The binder covered a patch of a DUF458 domain-containing protein from Thermotogae made up of a loop, the neighbouring strands and one largely hydrophobic face of a helix.

Target sequence: MKKGGNVFKLKNPTIGTIEFKDLTNFIELFLENKSYKVWVGTDSHARDGVVTFATAIVIYKVGNGATYFYYVTHERRSYDMYSRLIREAEFSLNTAEFIENHLNLIKPEIHLDIGLNGRSKEVFNVVTGYVKGLGYDYKIKPESFAATNVAHLYTK

Starting minibinder, 67 residues: SEWAELSDEEFVRRVRALYRRWGMSPEAIRKFLVSRLGEEALERRLEGLSPEDRDIVRRVLRGEEEQ

Predicted complex (target, then binder):
Amino acid sequence: MKKGGNVFKLKNPTIGTIEFKDLTNFIELFLENKSYKVWVGTDSHARDGVVTFATAIVIYKVGNGATYFYYVTHERRSYDMYSRLIREAEFSLNTAEFIENHLNLIKPEIHLDIGLNGRSKEVFNVVTGYVKGLGYDYKIKPESFAATNVAHLYTK
Amino acid sequence: SEWAELSDEEFVRRVRALYRRWGMSPEAIRKFLVSRLGEEALERRLEGLSPEDRDIVRRVLRGEEEQ
């Protein structure tokens, strides 16, 4: 896990880099008093002994499109399939907790890059149980947009 | 701010994208740019653009650019 600024900084290819603590100010500018939802998802890619985790925060203006921010964490570790999915969920849950409890924003929905066809029931139940156990609603493939579509772009 | 280090081409492209792609209002874009550059630095940046580029950005900031 990277220390300092990377955990506290968010990126967007047009907006640039903002401090995570300043996300509230950006949301106020973007939403202009409209209803919104927040989705948080993480995806990962392993290459050459390094696992890259990308966590995306999608801000959806209800009926009016979305924007997003992301951050990347590199870990020099080996994960089995189970532990890597749990680690992805941990990044999303920690991010969602900060959004809800430190920034006092809307409670995020957690997007999990898992599907019913690609995993055993045990792995699926453990990962989704972890998320639900911490009090968060979730989506899986193909509805897990923040993980499957957005975060995925930044794992490689 | 990374906005202060952008080329003129990239600055104009991103300002237009905030409006056209991300749907920010002219007022929101102005507040955002001021937060990244400062008000005086933003005005100096606009005056330093080519006349063509400056016109593009000013149309965005005045709400006269088509989305």
């Amino acid at each position: 896990m990277k220390k300092g600024g990377n955990v506290f900084k968010l990126k967007n290819p047009t907006i640039g880099t903002i401090e995570f603590k300043d996300l509230t100010n950006f949301i106020e500018l973007f939403l202009e008093n409209k209803s919104y939802k927040v989705w948080v998802g993480t995806d990962s890619h392993a290459r050459d002994g390094v696992v890259t985790f990308a966590t995306a925060i999608v801000i959806y203006k209800v009926g009016n499109g979305a924007t997003y921010f992301y951050y990347v964490t590199h870990e020099r570790r080996s994960y089995d399939m189970y532990s890597r999915l749990i680690r992805e969920a941990e990044f999303s849950l920690n991010t969602a907790e900060f959004i809800e409890n430190h920034l006092n924003l809307i409670k995020p929905e957690i997007h999990l890059d898992i599907g019913l066809n690609g995993r055993s029931k045990e792995v699926f139940n453990v990962v989704t149980g972890y998320v639900k156990g911490l009090g968060y609603d979730y989506k899986i493939k193909p509805e897990s947009f923040a993980a499957t579509n957005v975060a995925h772009l930044y794992t490689k | 701010s990374e906005w202060a280090e952008l080329s003129d081409e990239e600055f104009v492209r991103r300002v237009r994208a905030l409006y056209r792609r991300w749907g920010m209002s002219p007022e929101a874009i102005r507040k955002f740019l001021v937060s990244r550059l400062g008000e005086e630095a933003l005005e100096r940046r606009l005056e330093g653009l080519s006349p063509e580029d400056r016109d593009i950005v000013r149309r965005v900031l005045r709400g006269e650019e088509e989305q």

All structures and effects on binding here were predicted by a model, not measured in a laboratory. Each mutant was made from, and compared with, the best design so far, called the reference.

The first mutant carried L18M, in the binder's first helix, where leucine had rested against target Thr14. In this model, the edit appeared to leave the binder no better or worse at binding, and it was not kept. Methionine lay against target Ile15 instead, and binder Trp22 reached target Asn12, perhaps an even trade.

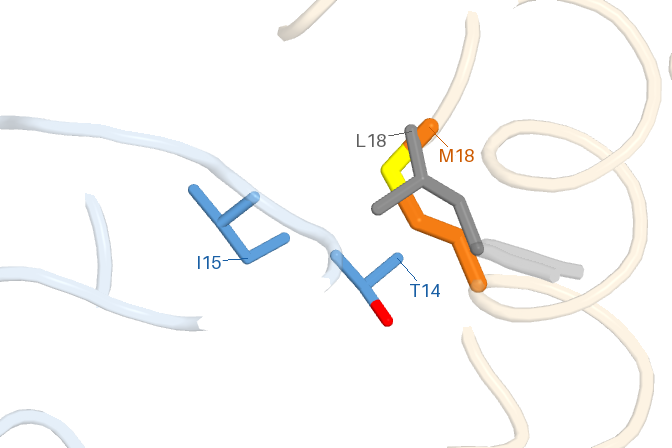
L18M beside target Thr14 and Ile15, with the old side chain gray, the new one orange and target residues blue. The close-ups each come from a single predicted structure, whose polar contacts are dashed; only those that persist from model to model count as bonds in the text.

W22E replaced a loop tryptophan that had hydrogen-bonded to target Thr14 and leaned on Thr14, Thr67 and Tyr68. Per the prediction, it appeared to boost binding, and the mutant became the reference. Glutamate touched target Thr14 and Ile15 and hydrogen-bonded to Thr67, suggesting that a slimmer side chain suited this spot.

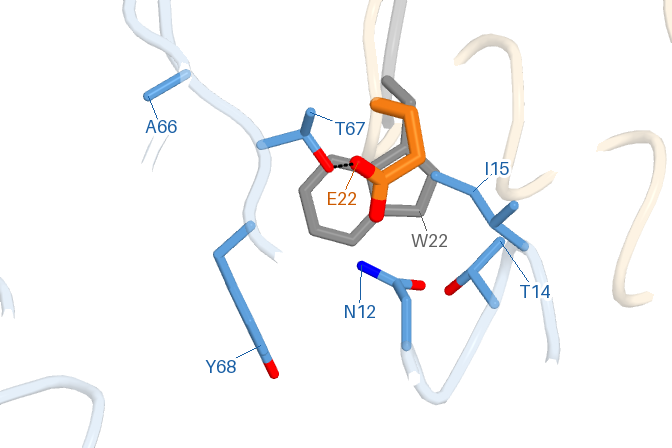
W22E with target Asn12, Thr14, Ile15, Ala66, Thr67 and Tyr68.

W3L, R14M, A28M and R36F came together. Binder Trp3 and Arg36 had hydrogen-bonded to the target backbone at Ile15 and Thr17 respectively, Arg14 had grazed the target loop, and Ala28 had met target Leu29. The predicted verdict was much worsened binding. The model could not place the binder reliably; lost backbone bonds may have contributed, but no edit could be singled out.

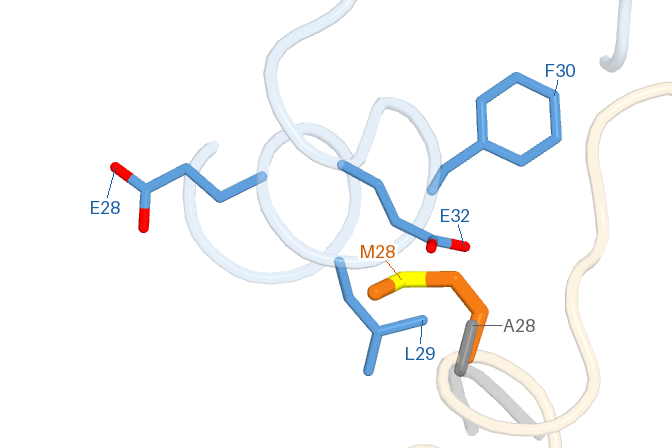
A28M, overlaid on the reference pose, near target Glu28, Leu29, Phe30 and Glu32.

S25N changed a loop serine that had hydrogen-bonded to target Glu32. Predicted affinity was compromised, so serine stayed. Asparagine bonded to the same partner, leaving the decline unexplained by the contacts.

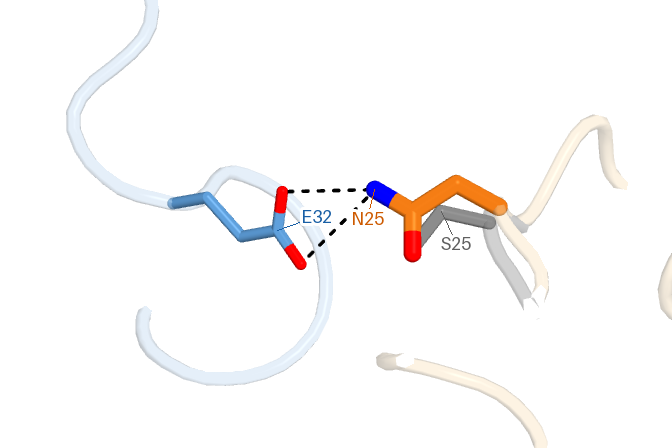
S25N beside target Glu32.

The next mutant combined R14E, S25E, A28T and R36G, whose original residues had, in order, brushed the target loop, bonded to target Glu32, touched Leu29 and bonded to the Thr17 backbone. The computed result was a large loss, with no dependable placement. A glutamate near target Glu32 could have been repelled, though the other edits confounded that reading.

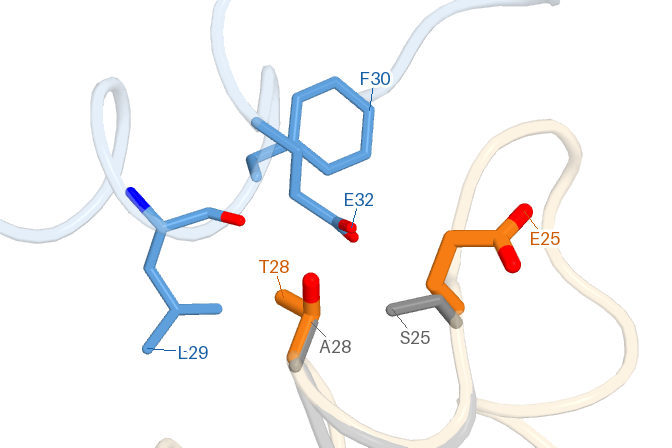
A28T and S25E, overlaid on the reference pose, near target Leu29, Phe30 and Glu32.

A17G trimmed a first-helix alanine that had only skimmed target Thr14. In this model, the binder appeared better at binding, and the edit was carried forward. Glycine made equally little contact, but binder Trp3 settled against target Ile15 and the backbone of binder Gly23 hydrogen-bonded to target Lys61. The benefit was probably indirect, through a small change in seating.

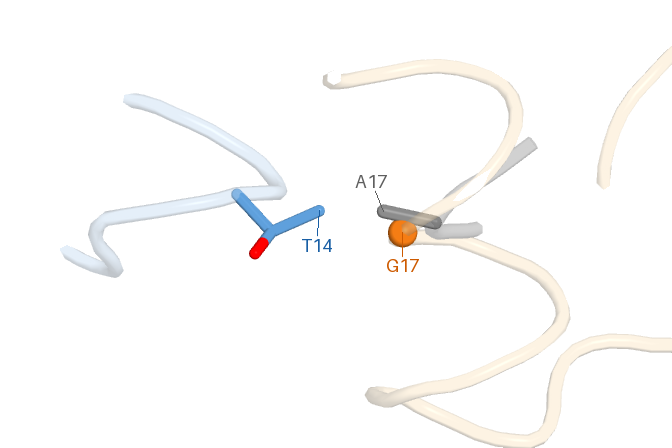
A17G beside target Thr14.

E22I replaced the loop glutamate that had touched target Thr14 and Ile15 and bonded to Thr67. Per the prediction, it strengthened binding, and it joined W22E's successor A17G in the reference. Isoleucine contacted all three plus target Phe30. Its nonpolar surface apparently outweighed the loss of the Thr67 bond, of binder Gly23's bond to target Lys61 and of binder Met24's contact with target Phe30.

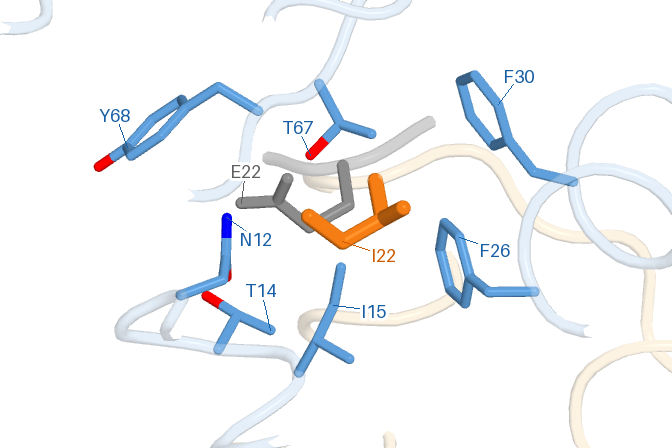
E22I among target Thr14, Ile15, Phe30, Thr67 and their neighbours.

E2S, W3Y, G17T and G23Y followed as a group. Binder Glu2 had touched target Gly16 and hydrogen-bonded to Thr17, Trp3 had bonded to the target Ile15 backbone, and the glycines had grazed target Thr14 and Lys61. The modelled verdict was worsened binding. Tyr3 bonded to the target Thr14 backbone, the new threonine touched Thr14, and Tyr23 met target Gly65 while its backbone bonded to Lys61. However, Ser2 held no lasting contact, and binder Leu18 left target Ile15 while Met24 moved from target Phe26 to Phe30. The new contacts seemingly did not repay those given up.

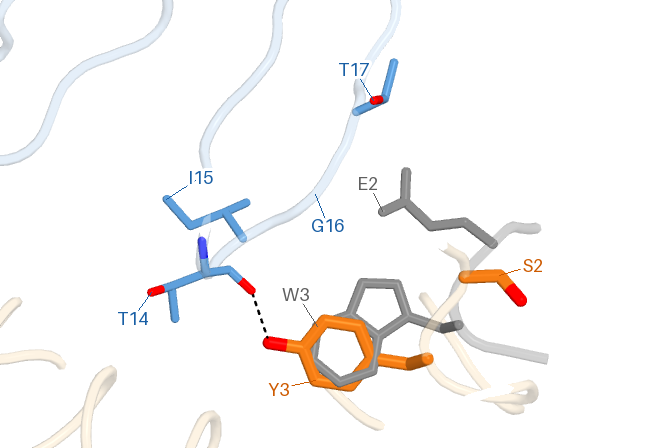
W3Y and E2S with target Thr14, Ile15, Gly16 and Thr17.

E2L, G17D, G23Q and M24A altered the same glutamate and glycines, along with the loop methionine that had rested on target Phe26. Expected affinity was severely compromised. No trustworthy bound arrangement emerged, possibly because polar and hydrophobic contacts were removed at once.

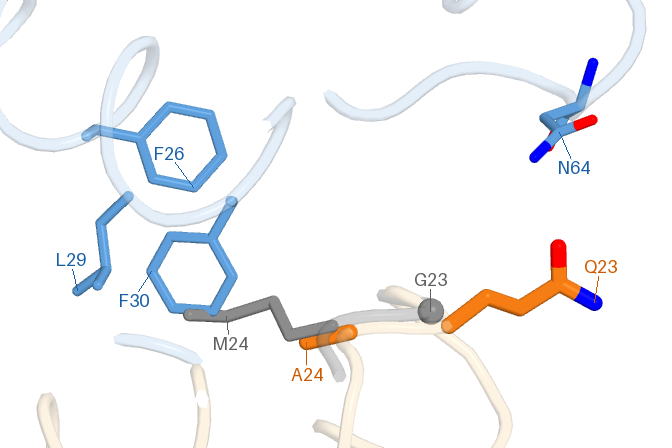
M24A and G23Q with target Phe26, Leu29, Phe30 and Asn64.

R14V changed a first-helix arginine that by now lay against target Thr14 and hydrogen-bonded to its backbone. The prediction was a large loss, and the binder's position became uncertain. Valine lacks arginine's reach and hydrogen-bond donors and is less suited to helices, any of which could have mattered.

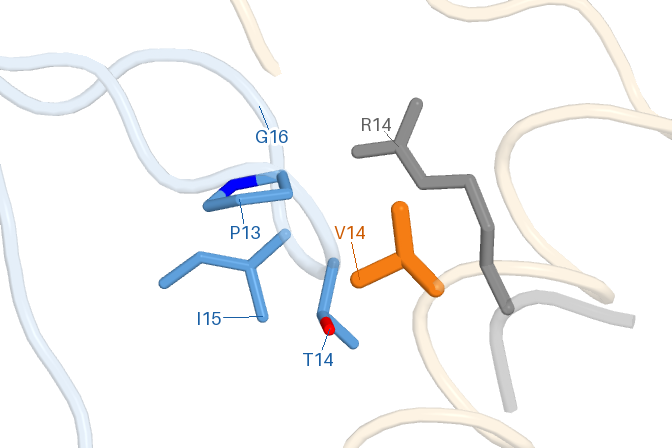
R14V beside target Pro13, Thr14, Ile15 and Gly16.

F32G removed a second-helix ring that had sat against target Ile15 and Leu29. In this model, the binder appeared far worse at binding and could not be docked with confidence. The ring probably bridged the target's loop and helix, and glycine may also have loosened the binder's own helix.

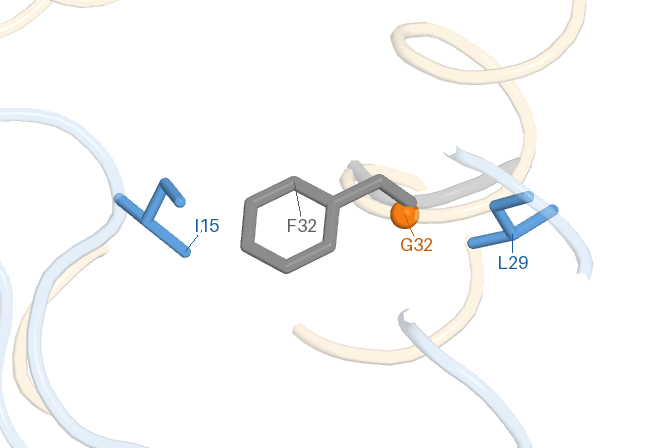
F32G, overlaid on the reference pose, near target Ile15 and Leu29.

R14V, G17D, L18G and A28L were then combined. The first two positions had faced target Thr14, while binder Leu18 had touched target Ile15 and Ala28 target Leu29. Per the prediction, the set badly compromised binding and left no reliable complex. R14V alone had done likewise, so little could be learned about its companions.

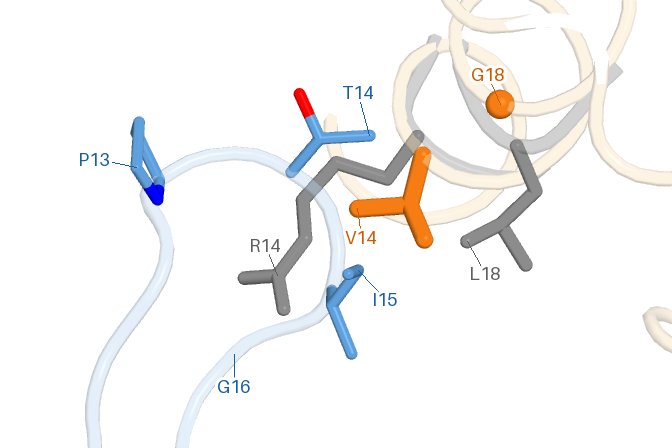
R14V and L18G, overlaid on the reference pose, near target Pro13 through Gly16.

E2G removed the glutamate near the binder's N terminus that had touched target Gly16 and hydrogen-bonded to both the backbone and side chain of Thr17. Predicted affinity fell. Glycine kept no stable contact, suggesting that the glutamate had helped tether this end of the chain.

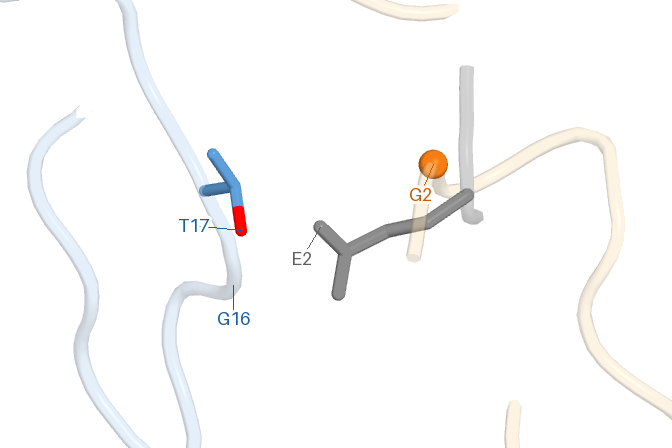
E2G beside target Gly16 and Thr17.

R36Y exchanged the second-helix arginine that had bonded to the target Thr17 backbone. The computed verdict was a large loss. Tyrosine only brushed target Ile18 and Asp22, while binder Leu18 and Met24 came away from target Ile15 and Phe26. The arginine's long reach may have helped hold those hydrophobic contacts in register.

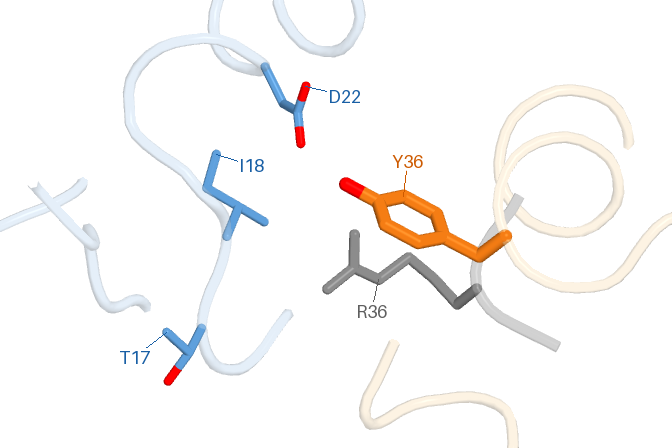
R36Y with target Thr17, Ile18 and Asp22.

L18M, R21E, I22N and E27N came together. Binder Leu18 had touched target Ile15, Arg21 had skimmed target Thr14, Ile22 had met target Thr14, Ile15, Phe30 and Thr67, and Glu27, in the second helix, had lacked a consistent partner. The predicted verdict was improved binding, and all four edits entered the reference. Met18 stayed on target Ile15 and Glu21 grazed target Ala66. Asn22 hydrogen-bonded to target Asn12 and Thr67 while still touching Ile15, and Asn27 bonded to target Glu32. Elsewhere, binder Arg13 bonded to the target Pro13 backbone, Gly23 regained target Lys61 and Met24 reached target Ile15. Amides can both donate and accept hydrogen bonds, and removing a negative charge near target Glu32 plausibly helped, but no single edit could be credited.

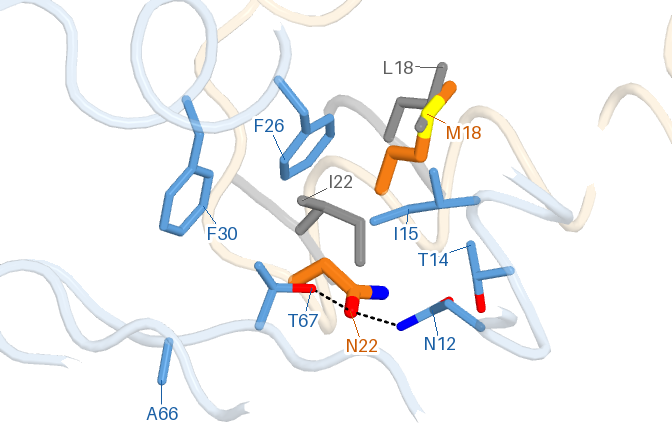
I22N and L18M among target Asn12, Thr14, Ile15, Thr67 and their neighbours.

F32I replaced the ring that now touched target Ile15, Phe26 and Leu29. In this model, the edit appeared to leave the binder far worse at binding, with no credible placement. As both isoleucine and glycine fared badly, the site probably needed the ring's size and shape as well as its hydrophobicity.

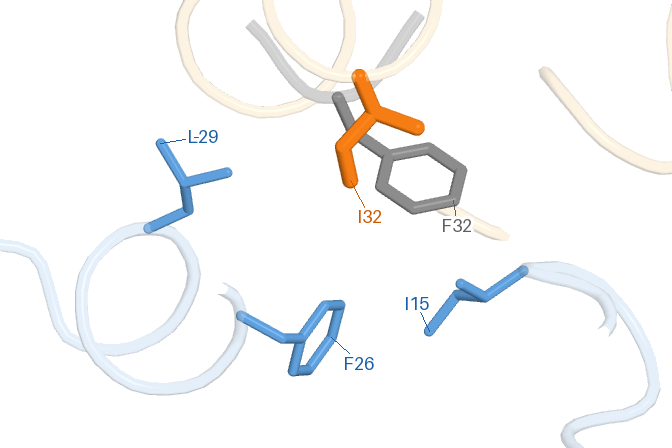
F32I with target Ile15, Phe26 and Leu29.

The best design overall carried A17G, L18M, R21E, W22N and E27N relative to the start. It was predicted to bind far better than the starting design, with a confidently modelled interface.

Final sequence: SEWAELSDEEFVRRVRGMYRENGMSPNAIRKFLVSRLGEEALERRLEGLSPEDRDIVRRVLRGEEEQ

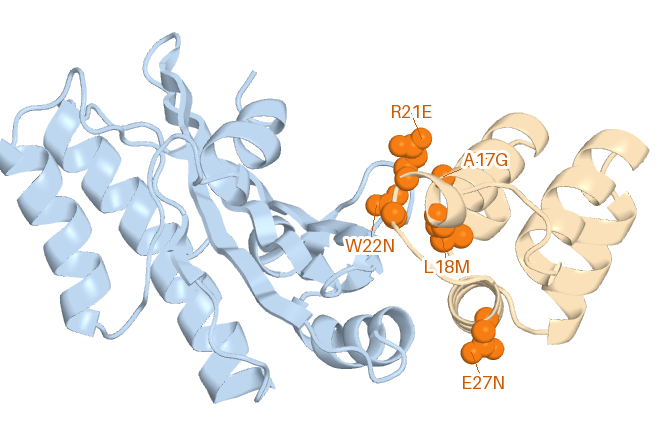
The final complex, with the target pale blue, the binder pale orange and side chains that differ from the start as orange spheres.

The predictions favoured a binder that covered target Ile15, Phe26, Leu29 and Phe30 with hydrophobic side chains. Phenylalanine at binder position 32 had the clearest support, accompanied by Met24, Ala28 and either leucine or methionine at 18. Position 22 did better with side chains smaller than tryptophan that reached both target Ile15 and Thr67, and glycine was preferred to alanine at 17.

Around that core, the predictions favoured hydrogen-bonding side chains: binder Glu2 at target Thr17, Arg14 along the target loop, and Ser25 at target Glu32, where Asn27 also bonded but was tested only in a group. Binder Arg36 appeared worth keeping, although it was not among the final design's contacts. The edits to avoid were those that took away the ring at 32, replaced the arginine at 14 or 36, stripped the glutamate from 2 or exchanged the serine at 25 for asparagine.